# Tuning a minibinder against an ArsR-family regulator

The target was a bacterial transcriptional regulator of the ArsR family, or possibly one domain of it. The site was a mostly helical surface, with hydrophobic side chains from both ends of the sequence bordered by polar and charged ones.

Target sequence: MLEKSYKKMAEYFKALSHPTRIKIIELVAEKERCVCEMMEILNLDQSHISRHLTILRSMEIVEDRREGNRVFYNLKDRESLDLIQTVKKKFFD

Starting minibinder, 93 residues: GGGSLSSEEIEENEEEFAYYMTIFIALFELFLRLMRNLDDDDDDDDVEEAIDYLERIFLDSFRESYEEARAEGVSDEILERYWNRFRAVIAAR

In silico complex, binder last:
């Protein structure tokens, strides 16, 4: 778990190292959401949201499914939410 | 202020910024602490490189969020407060 794993750990931390990606994780943990909905909530254009979703998907934190013209995302890695919730307890109850 | 933001919208944006930035900085501090716990005498240079990399990623993410928040009307006082908190974590590493 030590030296061999630290680069994998750093890449996982990299995926969580953006406030927008933290917000996305919380949004899709609450319920499955389409990309269009997240663009509206986050006030981001498609290229911005796509970049963040690609990073999260590549680390298997979120997963997508296609339904017609819509792409939906849900939380795949519960541990990412648990990390966020752990740090929230220190500052927000 | 600038654009068409109401005072209520600015207040909401400031609360959102404070919320997500608090989580972001707490995650950064946690990740630094975890990386230091992996720091064995045998490979200090590799761990330090990973920490420097993670710090650079978090700094870039902070700057992006800072500029987005400023565009949404978040006051310089609040922006600077969180910059100082982030810098304090960097200085303590």

Every structure and change in binding described here was computed, and none was measured. Each mutant was built on the current lead, the best design up to that point, and compared with it. Substitutions always refer to the binder.

In the starting model, binder helix 1 lay across target F13, P19, I22, V87 and F92, while helix 2 met target Y6, K14, S17 and H18.

## The two contacting helices

Introducing E16Q+L54Y into the starting binder lowered its predicted affinity. On helix 1, E16 had formed a salt bridge with target K23, whereas neutral glutamine offered only a hydrogen bond. On helix 2, tyrosine rested against target F13 as leucine had, but binder T22, F31 and M35 lost contact with target F91, L16 and F13, respectively. Either the missing charge or the bulkier ring could have been responsible.

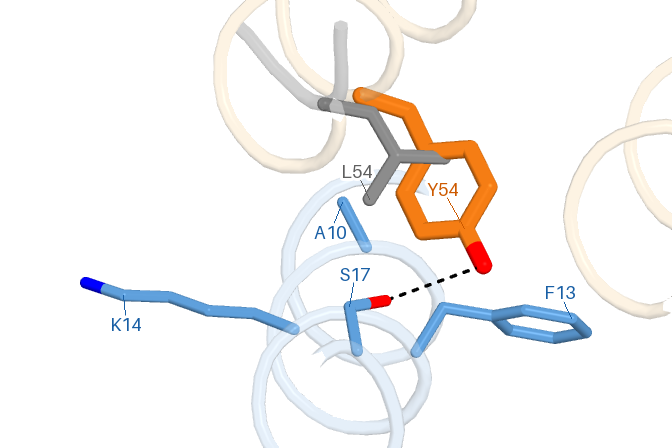
L54Y beside target A10, F13, K14 and S17, with the old side chain in gray, the new one in orange and target residues in blue. These views use one predicted model apiece and draw its polar contacts as dashes; some don't hold up in repeat predictions, and the text doesn't count them.

For A26I+F58S, the direction of predicted binding was sharply downward. A26 on helix 1 had sat against target V87 and F91, and F58 on helix 2 against target S17. The mutant could not be placed reliably, so crowding by isoleucine and a gap left by serine remained guesses.

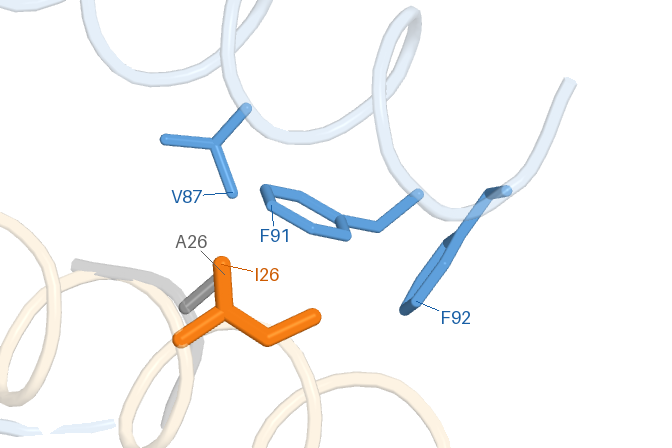
A26I with target V87, F91 and F92.

All told, the L27I+L30W mutant was predicted to bind much more weakly. In the middle of helix 1, I27 kept leucine's contacts with target I22, L83 and V87. W30 pressed against target L83, T86 and V87, a patch leucine had only grazed. However, binder T22, A26 and S61 each lost packing, suggesting that the new shapes disturbed the wider fit.

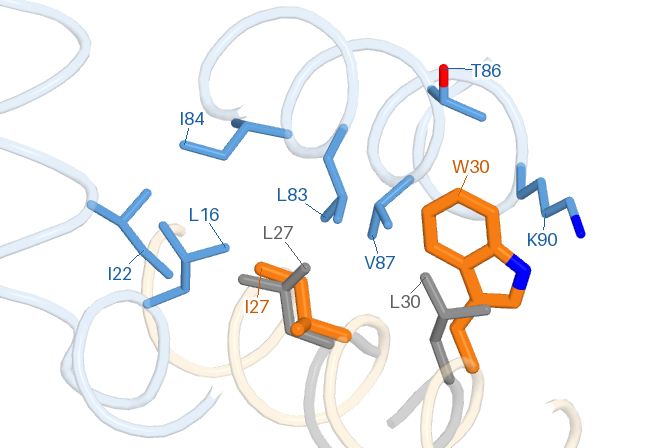
L27I+L30W near target I22, L83, T86 and V87.

Introducing I57V+N84E raised the binder's predicted affinity. The shorter valine on helix 2 still lay against target K14, and position 84 on helix 3 made no lasting target contact before or after. The contacts did not explain the gain. This mutant became the current lead, and both substitutions were carried forward.

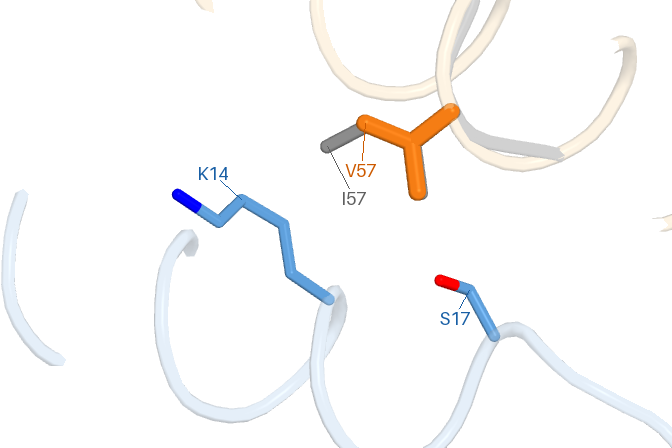
I57V next to target K14 and S17.

## The aromatic residues and their neighbours

With Y19F+Y20W+D40Y+F58S, predicted binding moved downward. On helix 1, Y19 had hydrogen-bonded to target E26 and K88, and Y20 to target E26. Their replacements kept some packing but none of those bonds. S58 only brushed target S17, and loop position 40 stayed uninvolved. Losing the hydroxyls, the F58 ring or both plausibly accounted for the drop.

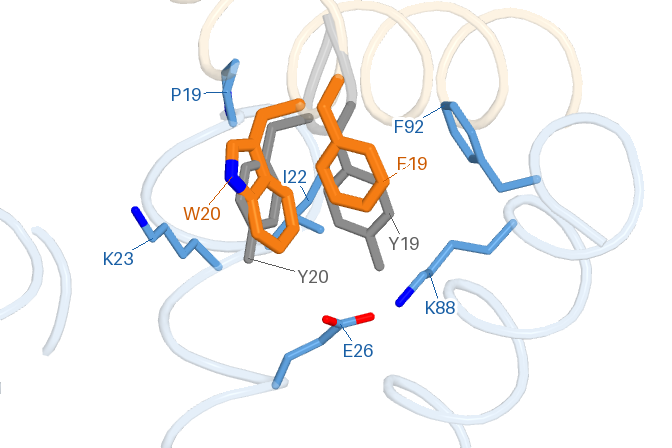
Y19F+Y20W among target I22, K23, E26, K88 and F92.

Overall, F31E+L34P+L38Y+F58Y was expected to bind far more weakly. F31 had covered target F13 and L16, L34 had skimmed target F13, L38 had met target Y6 and M9, and F58 had met target S17. No dependable bound arrangement emerged. A charge in a hydrophobic patch and a helix-breaking proline were the likeliest suspects on chemical grounds.

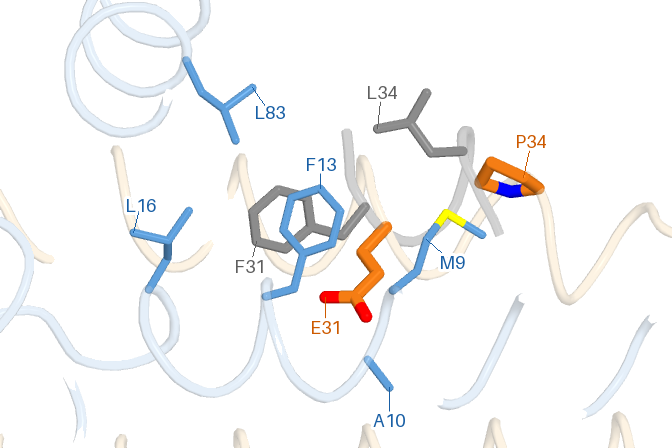
F31E+L34P near target M9, F13, L16 and L83.

Putting D40V+L54M into the binder left its predicted affinity about the same. V40 in the loop found no steady partner, while flexible M54 reached target A10 and K14 as well as F13. Nearby gains and losses may have cancelled: binder F31, for example, exchanged target L16 for A10. The current lead stayed as it was.

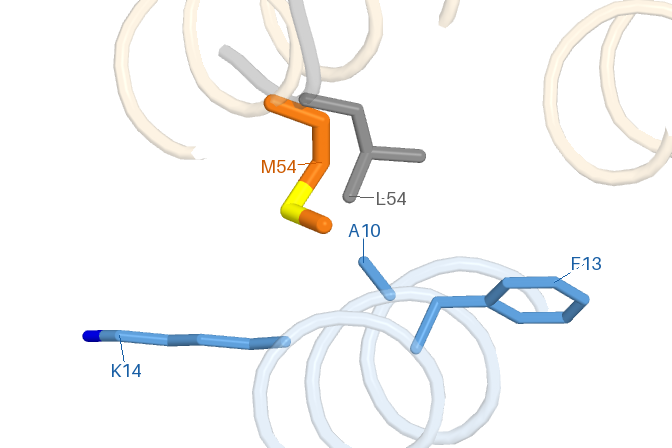
L54M with target A10, F13 and K14.

For E16L+Y19F+F24Y+E68R, the binding prediction pointed steeply down. The substitutions removed the groups that had bonded to target K23 from position 16 and to target E26 and K88 from position 19. They also added a hydroxyl to the ring lying on target S17, H18 and P19, and reversed a charge near target T20. With no trustworthy placement of the mutant, the cause stayed open.

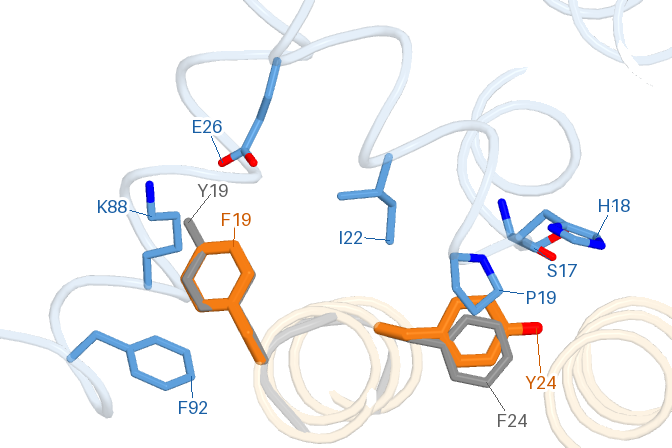
Y19F+F24Y laid onto the earlier design's pose, with target S17, H18, P19, E26 and K88.

Taken together, Y19R+L27M+F31Y+L34I gave much weaker predicted binding. M27 added target L16 and I84 to its contacts, Y31 added target L83, and I34 settled onto target F13. R19, however, lost tyrosine's hydrogen bonds and scarcely reached target F92. Broader hydrophobic contact apparently did not make up for the lost bonds or altered fit.

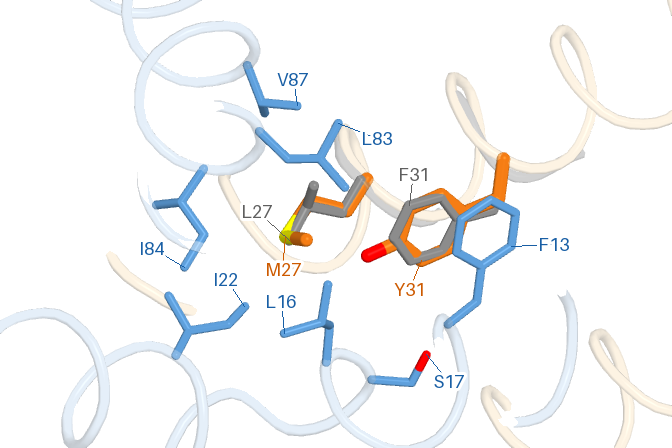
L27M+F31Y among target F13, L16, I22, L83, I84 and V87.

Introducing Y19V+Y20W+F31W+L38Y greatly lowered predicted affinity. Both hydroxyls that had bonded to target E26 were gone, and larger side chains occupied positions that had faced target F13 and M9. Lost bonds and crowding were plausible causes, but the modelled complex was too uncertain to show new contacts.

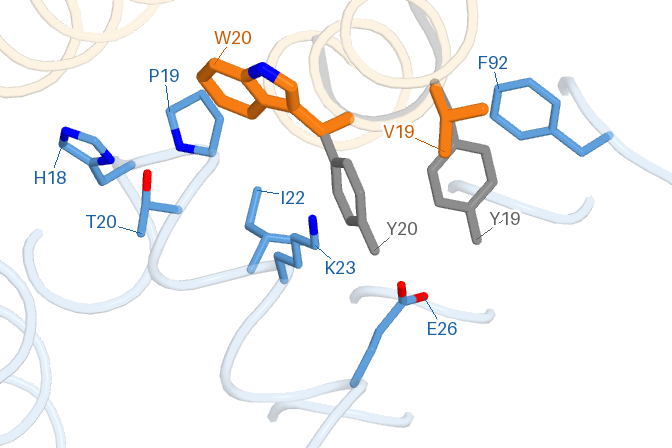
Y19V+Y20W overlaid on the earlier design's pose, with target I22, K23, E26 and F92.

## The hydrophobic centre and its flanks

With I23M+L27F, expected binding went sharply downward. On helix 1, M23 gave up target I22 while reaching target I84, V87 and F92, and F27 added target I84 to leucine's contacts. Elsewhere, binder T22 lost its packing against target F91, as did binder E64 against target H18. Longer or bulkier residues in the centre may have loosened the edges.

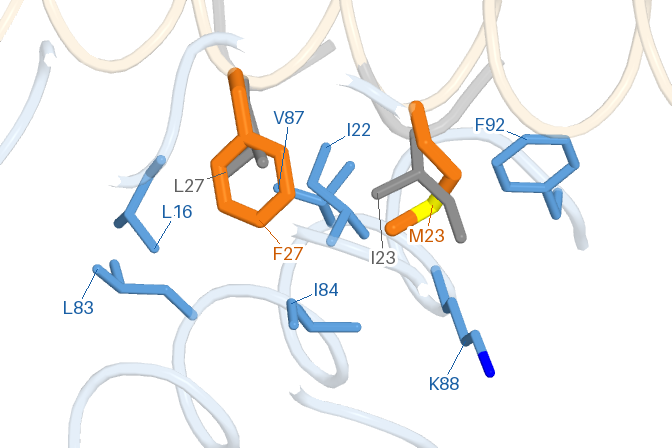
I23M+L27F facing target I22, L83, I84, V87, K88 and F92.

All told, L27I+Y53W was modelled as a far weaker binder. I27 lost target L83. On helix 2, Y53 had hydrogen-bonded to target K14, whereas tryptophan lay against target A10 and E11 without that bond. Every mutant replacing L27 had fared badly, hinting that leucine's shape mattered, although it was never changed alone.

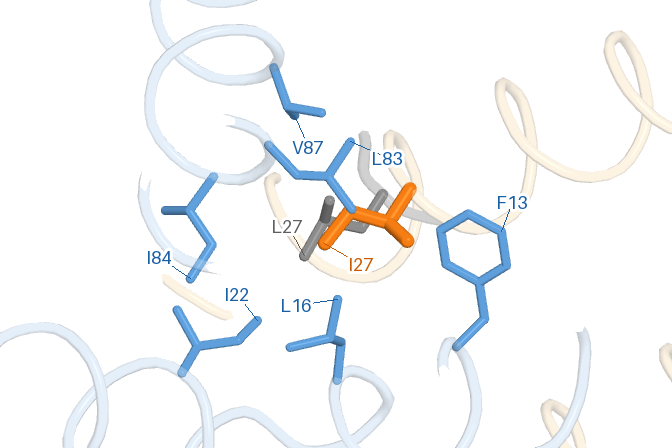
L27I beside target I22, L83 and V87.

Introducing M21V+A26L reduced computed affinity. Both helix 1 positions kept their partners, target P19 for V21 and target V87 and F91 for L26. Binder Y20 gained contact with target P19, but binder Y19 lost its hydrogen bond to target E26. Extra bulk at position 26 might have nudged the helix, a reading consistent with the A26I mutant.

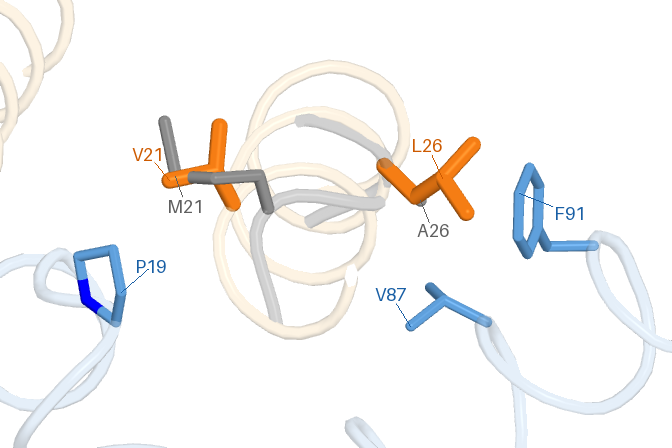
M21V+A26L with target P19, V87 and F91.

For Y19E+Y20F+L54Y+V57E, the predicted direction was strongly downward. E57 formed a salt bridge with target K14, and Y54 spread over target A10, F13 and K14. But positions 19 and 20 lost their hydrogen bonds and the binder shifted, with F20 taking up the contacts with target H18 and P19 that binder F24 lost. The original tyrosines may have helped hold helix 1 in register.

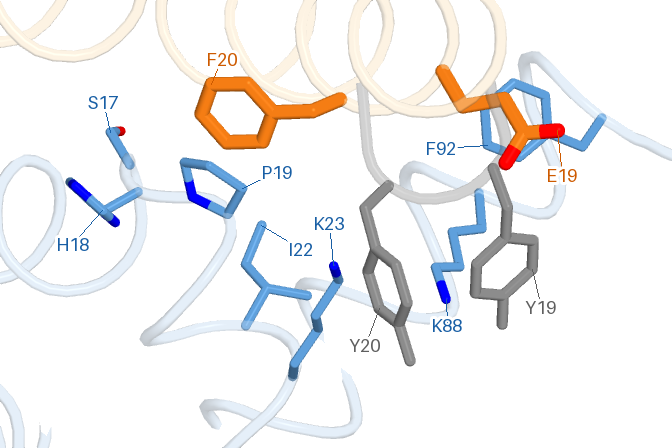
Y19E+Y20F near target H18, P19, I22, K88 and F92.

## The connecting loop and the face of helix 1

Overall, the D39A+D46E mutant was predicted to bind more strongly. In the loop, A39 lightly touched target Y6, where aspartate had made no steady contact. On helix 2, position 46 went from grazing target Y6 to sitting near target E3, a normally unfavorable pairing of like charges. The benefit may have been indirect, since binder D43 gained packing and a hydrogen bond with target Y6. Both substitutions joined the current lead.

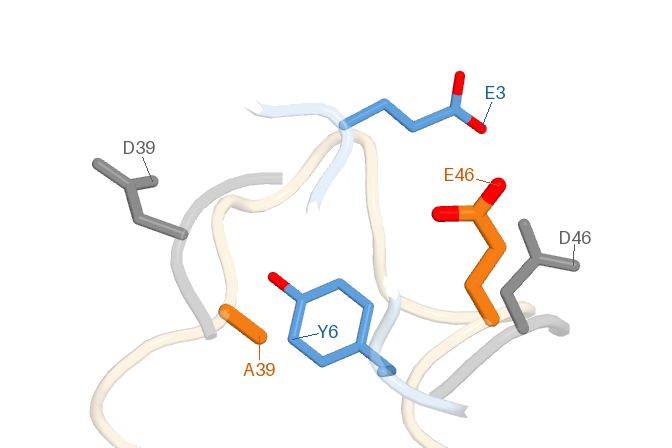
D39A+D46E beside target E3 and Y6.

Introducing Y20F+M35I lowered expected affinity. F20 stayed against target I22 and K23 but lost target P19 and the hydrogen bond to target E26. Farther along helix 1, I35 kept target M9 and F13 but lacked methionine's reach to target Y6. Either substitution could have contributed.

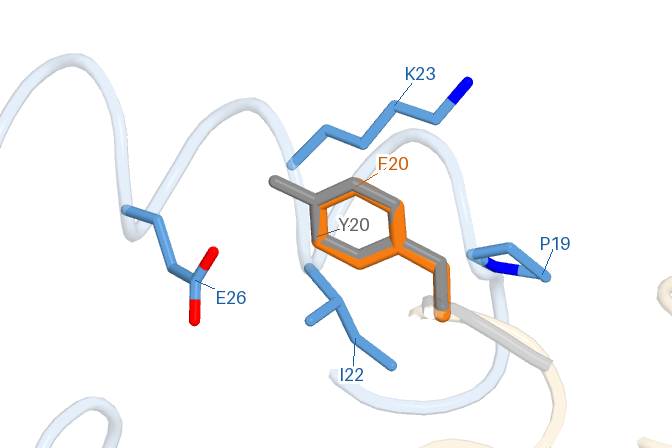
Y20F with target P19, I22, K23 and E26.

With E8A+Y20F, computed binding went downward. Position 8 on helix 1 had no stable target contact in either form. F20 retained tyrosine's packing on target P19, I22 and K23, leaving the hydrogen bond to target E26 as the only visible loss. This was the clearest evidence for the Y20 hydroxyl, though an effect of E8A could not be excluded.

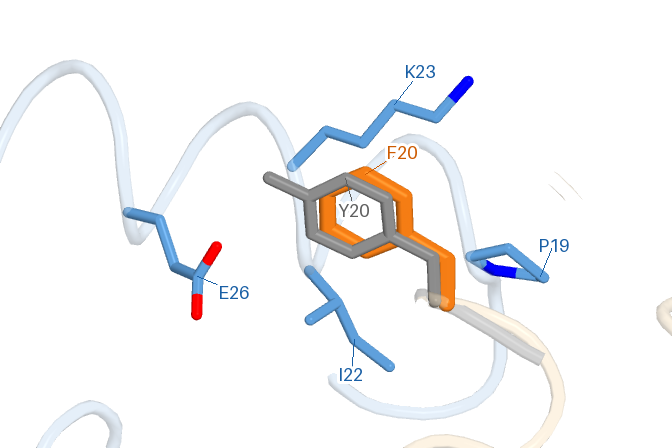
Y20F alongside target P19, I22, K23 and E26.

Taken together, A26G+L34M+L38A+E55Q gave stronger predicted binding. M34 lay against target F13 and L83, where leucine had only skimmed F13. A38 kept target M9, G26 eased away from target V87 and F91, and position 55 on helix 2 remained without a steady partner. Binder A39 and E46 gained packing on target Y6. Smaller side chains and a flexible methionine may have allowed closer seating, but no substitution could be credited alone. All four were kept.

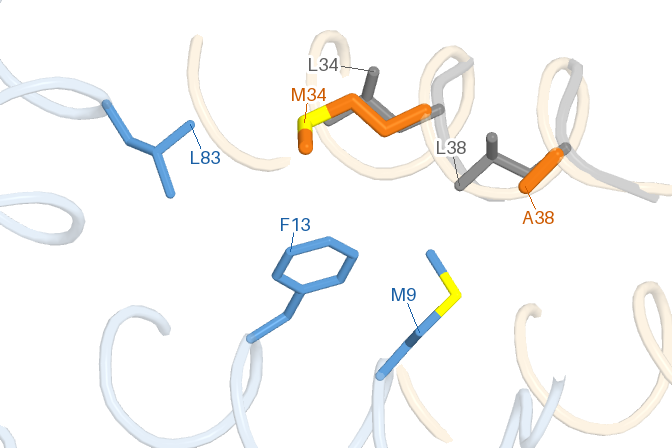
L34M+L38A near target M9, F13 and L83.

## The whole interface

The best design overall carried A26G+L34M+L38A+D39A+D46E+E55Q+I57V+N84E. It was predicted to bind far better than the start, with a confidently modelled interface.

Final sequence: GGGSLSSEEIEENEEEFAYYMTIFIGLFELFLRMMRNAADDDDDDEVEEAIDYLQRVFLDSFRESYEEARAEGVSDEILERYWERFRAVIAAR

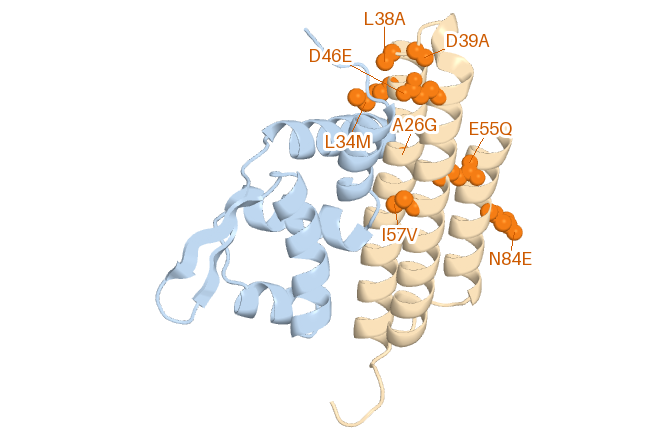
The final complex, with the target in pale blue, the binder in pale orange and side chains that differ from the start as orange spheres.

Because substitutions always came in groups, the preferences at individual positions were inferences. On binder helix 1, the predictions favored tyrosines at 19 and 20 to hydrogen-bond with target E26, and an acid at 16 opposite target K23. They favored keeping the hydrophobic shapes of I23, F24, F31 and especially L27, with a very small residue at 26, flexible methionines at 34 and 35, and alanine sufficing at 38.

In the loop and helix 2, they favored binder A39, D43 and E46 gathered around target Y6, leucine or methionine at 54, valine at 57 and phenylalanine at 58. Binder S61 and E64 supplied polar contacts to target S17, H18 and R51, but were never varied.

The things to avoid, according to the predictions, were removing the tyrosine hydroxyls, enlarging position 26, reshaping position 27 and putting charge or proline into the hydrophobic face. Extra contacts in the centre tended not to help when established ones at the edges were lost.